Q: The target is TNF alpha induced protein 2.

Target sequence: MHAHVSRSCLAPAPRTPGFKASRAGRELPPPPTVRAHSASPPPPQELMEAVHLHLVKEYIVRLSKRSLVLKTSEQQQQLAGHIQASADLIQRFCTQNGSPAAWLHHALPKLAEIIRLQDPSAIKIEVATYATWYPDFSKGHLSAILAIKGNLSSSEVKSIRSILDVSTGTHEPFKSLFSLIKVG

Starting nanobody, numbered sequentially: QVQLQESGGGLVQAGGSLRLSCAASGHTSSLIRMGWFRQAPGKEREFVGAISLPLGITSYADSVKDRFTISRDNAKNTVYLEMNNLKPEDTAVYYCAAEDKRFRGTPPNEDSFYWGQGTQVTVSS

The predicted pose of the binder on its target:
């Protein structure tokens, strides 16, 4: 509970099993389709937005596919710290290189917070906020993240998932993040 | 663009009760969460509790669970903190905070909340 507010600043994560500290060095240049269709490269902002999205997306994909189960609050807090540190590196790299994608700023930090929180009611509140900011975040995506939290009961997981049944009902345009992410 | 005004603080004896209010004004239609934080002298600001405005779900810090209750009135722009069975360690400046869905673009190292000015609560033994 303490981590939600007092210092959202993460202590640097100690060696957290199952996830690497940063993916920035592994991410690749723009998608081939950009190069296949253009006689000249896109403006740097479009390139950097694509790189920024790719880094965030691939991080979430790897987090979701690891079948990682952490049974203690301490392990979950360590992973959340690791995710936050990685988010800071990605954010710093992309912003310094001109990424205009402010909408991606909280994609990883908010997932880290969902993993850190222990109180099911606090988790529900964060999930509700996250779904407002990323409307393509689905029950499948949420289940993949909650599966990491090995100390949640089946009834708690079901209760948290039901938050996504409270749709906004708006069809406002939004940029795709989670629509690009397949979960098992 | 949102202003938060706390009220209801004061001096109370241990075991007593107080009700704090937080009135939000300005462009409040995009607020998604309101909550309470407190800061005792020489300590870091700590979470007390929050309420999701769309859902009405509340959460609390362990130290105040079962003694404090967050609610909102019919006007939807005011949130309350009802504090019961107060203890000397509850002595602090209590701050209201609100989260706005427009803060999605806020850099991770900045506060994502509007903050009130705070109201003093003093619990004498």
């Amino acid at each position: 509970m303490h981590a939600h507010v007092s210092r959202s600043c993460l202590a640097p994560a100690p060696r957290t099993p199952g996830f690497k500290a940063s993916r920035a060095g592994r991410e690749l240049p723009p998608p081939p389709t950009v190069r296949a269709h253009s006689a000249s490269p896109p403006p740097p902002q479009e390139l950097m937005e694509a790189v920024h999205l790719h880094l965030v997306k691939e991080y979430i994909v790897r987090l979701s596919k690891r079948s990682l189960v952490l049974k203690t609050s301490e392990q979950q807090q360590q992973l959340a710290g690791h995710i936050q540190a990685s988010a800071d590196l990605i954010q710093r790299f992309c912003t310094q290189n001109g990424s205009p994608a402010a909408w991606l700023h909280h994609a990883l930090p908010k997932l880290a917070e969902i993993i850190r929180l222990q109180d099911p009611s606090a988790i529900k509140i964060e999930v509700a906020t996250y779904a407002t900011w990323y409307p393509d975040f689905s029950k499948g995506h949420l289940s993949a993240i909650l599966a990491i939290k090995g100390n949640l009961s089946s009834s708690e997981v079901k209760s948290i998932r039901s938050i996504l049944d409270v749709s906004t009902g708006t069809h406002e345009p939004f940029k795709s993040l989670f629509s690009l992410i397949k979960v098992g | 663009q949102v202003q938060l005004q706390e009220s209801g603080g004061g001096l109370v004896q241990a075991g007593g009760s107080l009700r704090l209010s937080c009135a939000a004004s300005g462009h409040t239609s995009s607020l998604i969460r309101m909550g309470w934080f407190r800061q005792a002298p020489g300590k870091e600001r700590e979470f007390v509790g929050a309420i999701s405005l769309p859902l009405g779900i509340t959460s609390y810090a362990d130290s105040v669970k079962d003694r404090f209750t967050i609610s909102r009135d019919n006007a939807k722009n005011t949130v309350y903190l009802e504090m019961n069975n107060l203890k000397p360690e509850d002595t602090a400046v209590y701050y209201c905070a609100a989260e706005d869905k427009r803060f999605r673009g806020t850099p991770p190292n900045e506060d994502s909340f509007y903050w009130g000015q705070g109201t003093q609560v003093t619990v004498s033994s």

All structures and outcomes here are computed predictions, not laboratory measurements.

What do F103L and F113Y in CDR3 do?

A: The pair is predicted to stabilize the complex and becomes the working design. Binder Phe113 had no lasting contact, whereas tyrosine rests against target Ser8 and Leu10. Leu103, like the phenylalanine before it, only grazes target His106 and Trp133. The tyrosine's contacts may explain the gain, but neither mutation is tested alone.

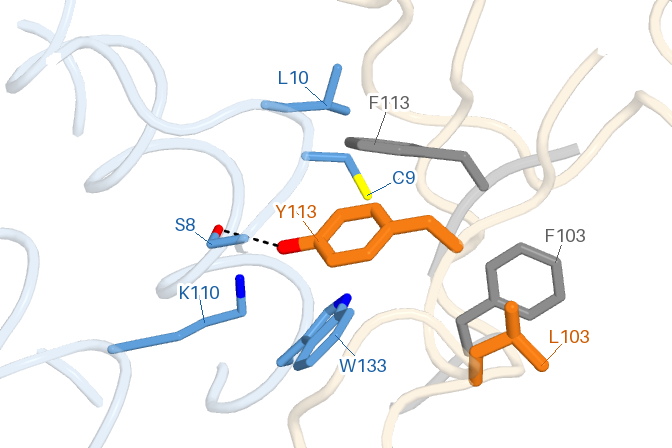
F113Y and F103L near target Ser8, Leu10 and Trp133, with old side chains gray, new ones orange and target residues blue. In every panel, a dashed line is a polar contact in that particular model; the text goes by what most predictions agree on, which may be fewer bonds.

Q: What about S52F in CDR2 with G105W in CDR3?

A: This design ranks worse. Binder Phe52 extends serine's contact with target Ile125 to Ala128 and Thr168. Binder Trp105 meets target Trp103 but gives up glycine's backbone hydrogen bond to target His105. The nanobody shifts and loses contacts elsewhere, perhaps outweighing the added packing.

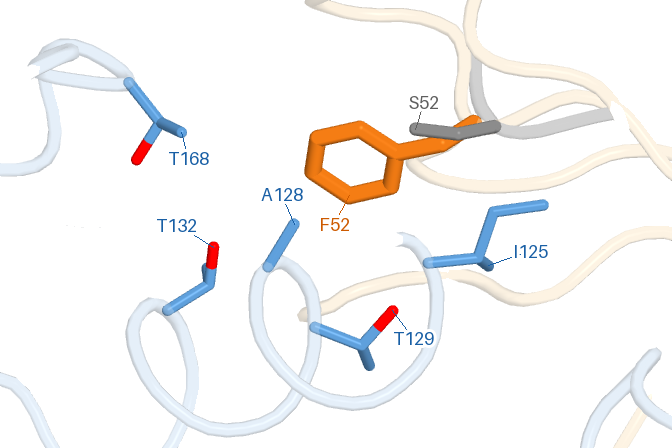
S52F beside target Ile125, Ala128 and Thr168.

Q: And R33K in CDR1, with G105W and T106S?

A: The ranking hardly moves, so the working design stays. Binder Lys33 retains arginine's salt bridge to target Glu126 and avoids the like charge of target Lys110, but drops the hydrogen bond to Thr129. Binder Trp105 lies against target Trp103 and Lys175, while Ser106 preserves the backbone bond to target His106. Gains and losses seem to cancel.

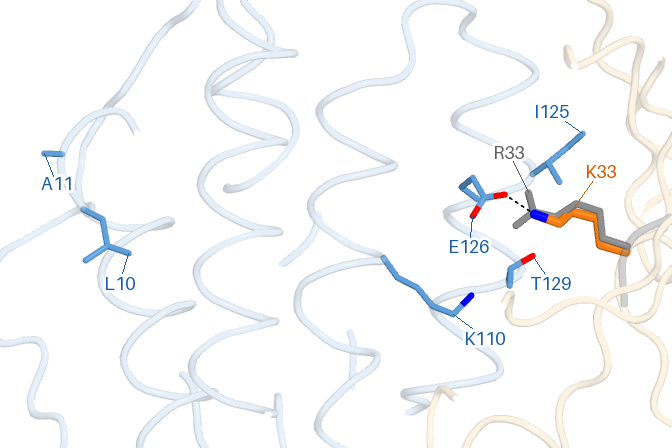
R33K near target Lys110, Glu126 and Thr129.

Q: How do A50I, S59G and P107I fare?

A: They come out far behind in the prediction. Previously, binder Ala50 skimmed target Leu10 and Ile125, Ser59 sat against target Ser121 and Ala122, and Pro107 against target His105. The variant cannot be placed reliably, so its contacts offer no explanation.

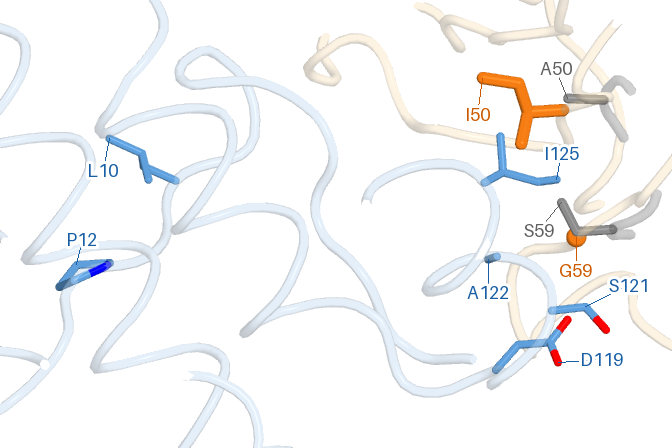
S59G and A50I near target Ser121, Ala122 and Ile125.

Q: What follows from S59L, E99D and E110N?

A: The result is a far poorer predicted binder, with no dependable placement. Binder Glu99 formed a salt bridge with target Lys110, which the shorter aspartate may struggle to reach. Leucine at 59 might crowd target Ser121 and Ala122. Binder Glu110 had no regular partner.

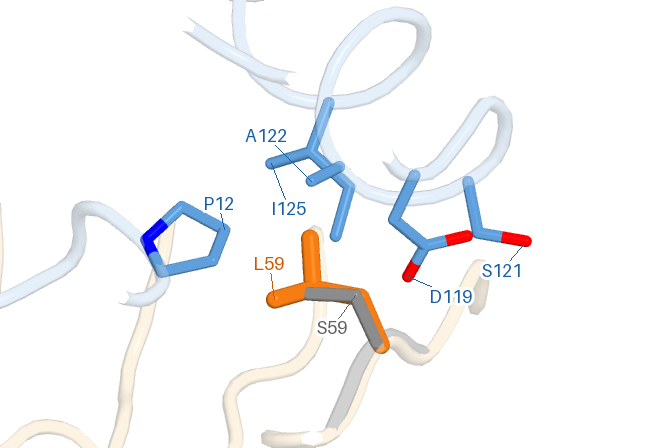
S59L laid onto the earlier design's pose, near target Ser121 and Ala122.

Q: Suppose E99D comes with R33I?

A: That design also ranks far worse, and its position is uncertain. Isoleucine cannot reproduce binder Arg33's salt bridge to target Glu126 or its hydrogen bond to Thr129. With the acid at 99 shortened too, both charge pairings may suffer.

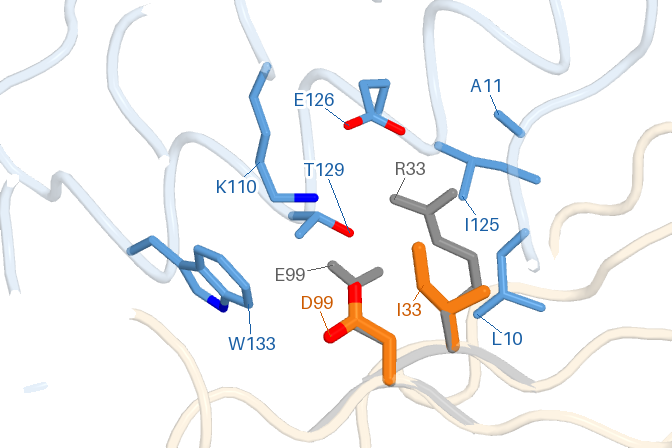
R33I and E99D laid onto the earlier design's pose, near target Lys110, Glu126 and Thr129.

Q: What about R33V, L55W, G105A and P108Q?

A: They are predicted to destabilize the complex greatly, leaving no trustworthy arrangement. Valine removes the binder's charge opposite target Glu126. Tryptophan may be too large where binder Leu55 nestled against target Ala128, Ile163 and Val166. The CDR3 mutations alter residues that met target His105, His106 and Pro109, so the cause is unresolved.

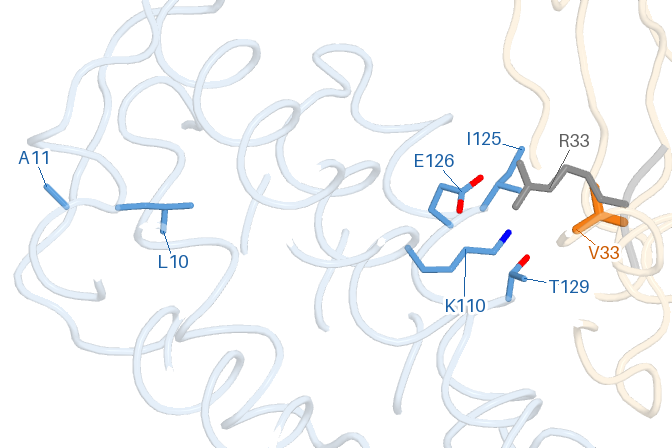
R33V near target Ile125, Glu126 and Thr129.

Q: And A50W, L55V, D100E and P107G?

A: This design underperforms in silico by a wide margin. The shorter binder Val55 no longer reaches target Ile163, and Gly107 loses proline's contact with target His105, probably loosening the loop. Binder Trp50 and Glu100 scarcely engage the target, while Arg104 lets go of target Trp103 and Trp133.

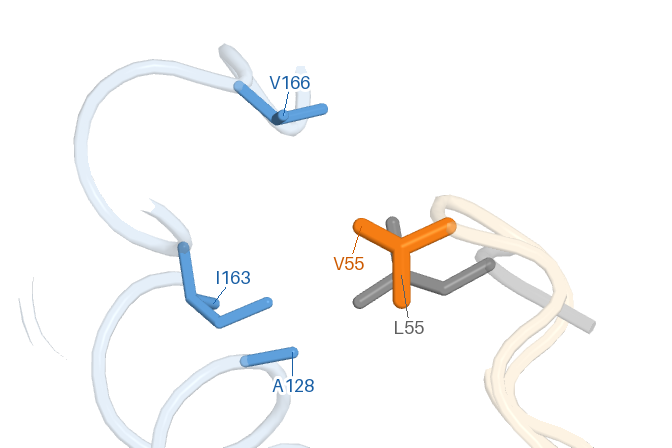
L55V beside target Ala128, Ile163 and Val166.

Q: What happens with R33P, E99R and N109G?

A: The design ranks worse. The nanobody docks differently, with binder Pro33 making none of arginine's contacts. Binder Arg99 pairs with target Glu113 and Glu126 but faces a like charge in Lys110, formerly glutamate's partner. Binder Gly109 gains a backbone bond to target Gln77, apparently too little compensation.

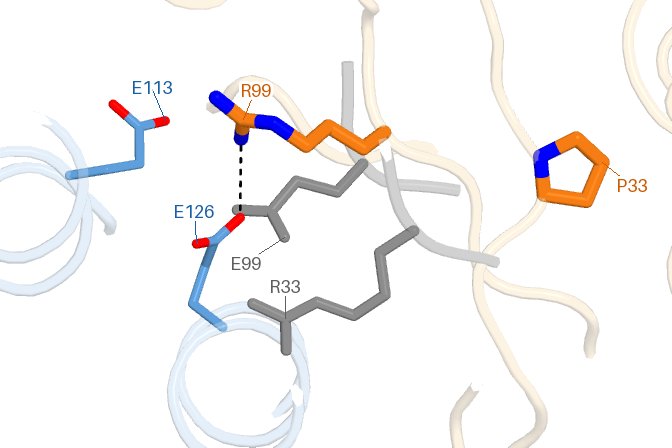
R33P and E99R with target Glu113 and Glu126, the old binder laid onto the new pose.

Q: How about R33K, S52F, P54K and G105W together?

A: They come out ahead in the prediction and form the new working design. Binder Lys33 keeps the salt bridge to target Glu126, and Phe52 spreads over target Ile125, Ala128, Thr129 and Thr168. Where binder Pro54 had no persistent contact, lysine hydrogen-bonds to the backbone of target Ser167 and touches Thr168. Binder Trp105 meets target Trp103 and Lys175. Since S52F with G105W ranked worse, one or both lysines appear to make the difference.

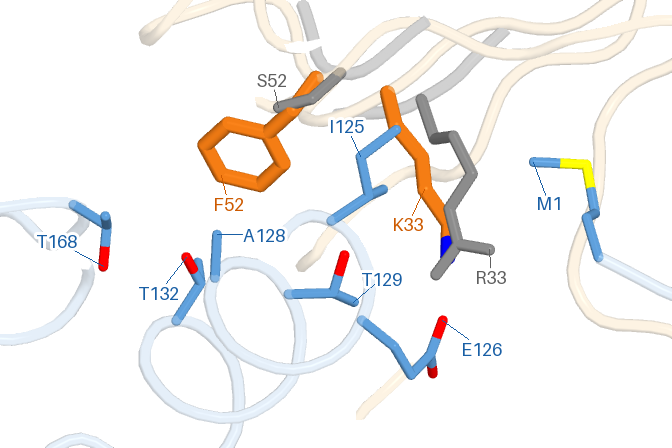
R33K and S52F near target Ile125, Glu126, Ala128 and Thr168.

Q: What do K101I, R102Y and L103F do in CDR3?

A: They give a better predicted binder and are carried forward. Binder Ile101 stays against target Thr132 but surrenders lysine's salt bridge to Glu172. That glutamate now accepts a hydrogen bond from binder Tyr102, where arginine had no steady partner. The restored binder Phe103 keeps the backbone bond to target His106 and adds ring packing with His106 and Trp133. These gains may outweigh binder Glu99 losing its bridge to target Lys110.

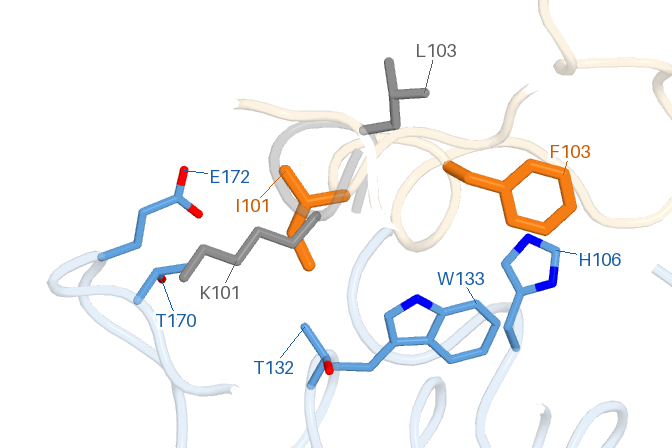
K101I and L103F near target His106, Thr132, Trp133 and Glu172.

Q: And E99H, I101R, E110Y and S112W?

A: The design underperforms in silico. Binder Arg101 merely brushes target Thr132, where isoleucine sat firmly, and neighbouring Tyr102 loses its bond to target Glu172. Binder His99, Tyr110 and Trp112, like their predecessors, make little or no contact.

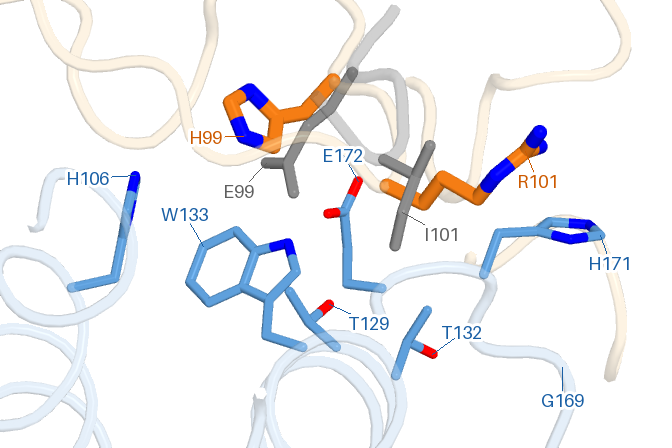
I101R and E99H near target Thr132, Trp133 and Glu172.

Q: What about S59N with R104Y?

A: This pair ranks worse. Binder Asn59 keeps serine's contacts. Binder Tyr104 settles among target Trp103, Trp133 and Tyr134, but forfeits arginine's salt bridge to Glu172, and binder Tyr102's bond to that glutamate goes too. Extra aromatic packing seems not to replace these polar links.

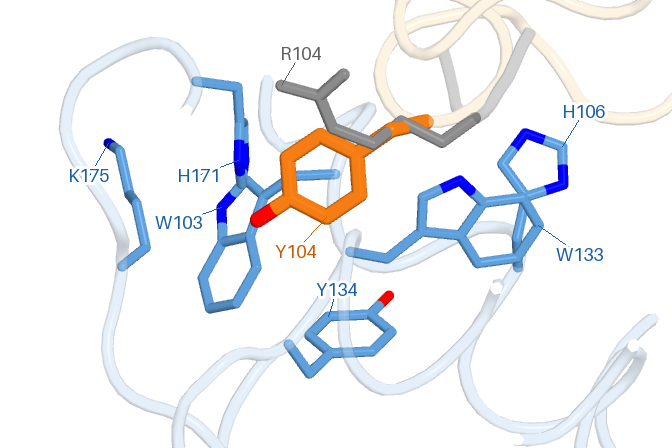
R104Y near target Trp103, Trp133 and Tyr134, the old binder laid onto the new pose.

Q: How do F52L, T106W, N109M and S112W compare?

A: They come out behind in the prediction. Of phenylalanine's partners, binder Leu52 retains only target Ala128. Binder Trp106 loses threonine's hydrogen bonds to target His105 and His106, although binder Met109 picks up a backbone bond to His106. Binder Trp112 finds no partner. Both CDR2 and CDR3 seem to lose grip.

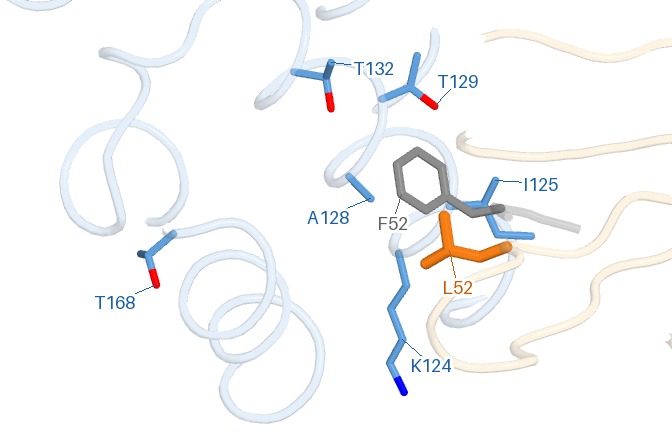
F52L near target Ile125, Ala128, Thr129 and Thr168.

Q: What comes of A50F, S59Q, F103T and S112L?

A: The set is predicted to destabilize the complex severely. Binder Thr103 lacks phenylalanine's packing against target His106, which binder Leu112 now touches, and binder Thr106 loses a hydrogen bond to that histidine. Binder Phe50 and Gln59 contact much what their predecessors did. These modest changes do not explain so large a drop.

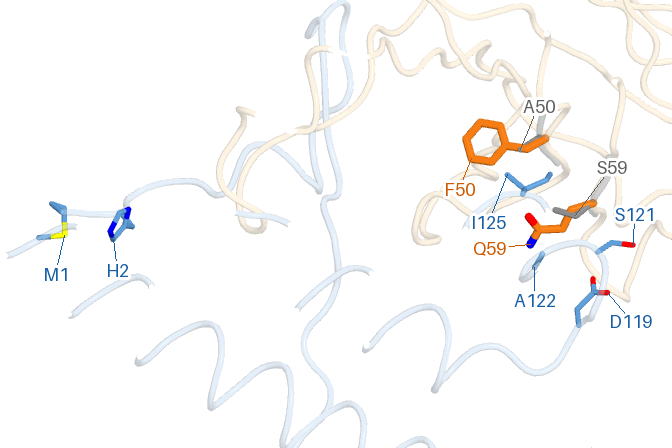
S59Q and A50F near target Ser121, Ala122 and Ile125.

Q: And A97Y with Y113R?

A: The ranking is essentially unchanged, and neither is kept. Binder residue 97 stays clear of the target either way. Binder Arg113 gives up tyrosine's contact with target Met1, suggesting that this contact matters little here.

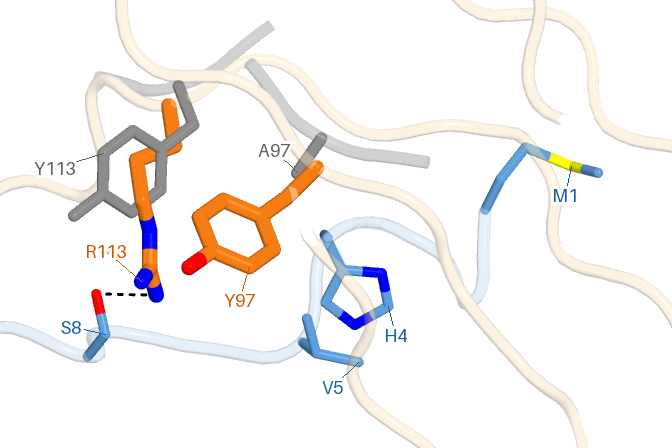
Y113R and A97Y with target Met1, His4, Val5 and Ser8.

Q: Which design is best overall?

A: The working design carrying R33K, S52F, P54K, K101I, R102Y, G105W and F113Y ranks far better than the start, with a confidently predicted interface.

Final sequence: QVQLQESGGGLVQAGGSLRLSCAASGHTSSLIKMGWFRQAPGKEREFVGAIFLKLGITSYADSVKDRFTISRDNAKNTVYLEMNNLKPEDTAVYYCAAEDIYFRWTPPNEDSYYWGQGTQVTVSS

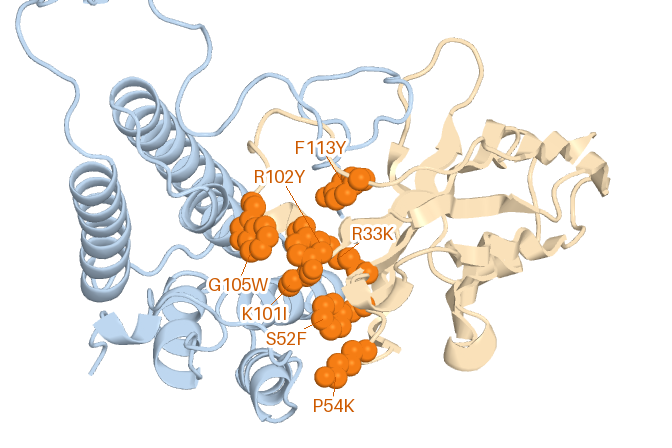
The whole final complex, target pale blue and binder pale orange, with side chains that differ from the start as orange spheres.

Q: What does this target want from a binder?

A: The predictions favor a positive residue at binder position 33, facing target Glu126. In CDR2, they favor Phe52 across the helix bearing target Ile125 to Thr129, with Lys54 and Leu55 against the loop around target Thr168. In CDR3, they favor hydrophobic Ile101 on target Thr132, aromatic Phe103 against target His106 and Trp133, and Trp105 against target Trp103. Binder Tyr102 and Arg104 supply polar partners for target Glu172, and Thr106 hydrogen-bonds to target His105 and His106.

They disfavor designs that remove the charge at binder position 33, enlarge Ala50, or replace Leu55, Ser59, Glu99 or Pro107. Bulk that finds no partner, as with Trp112, shows no benefit. Because the mutations come in groups, these preferences are inferences about combinations rather than established effects of single residues.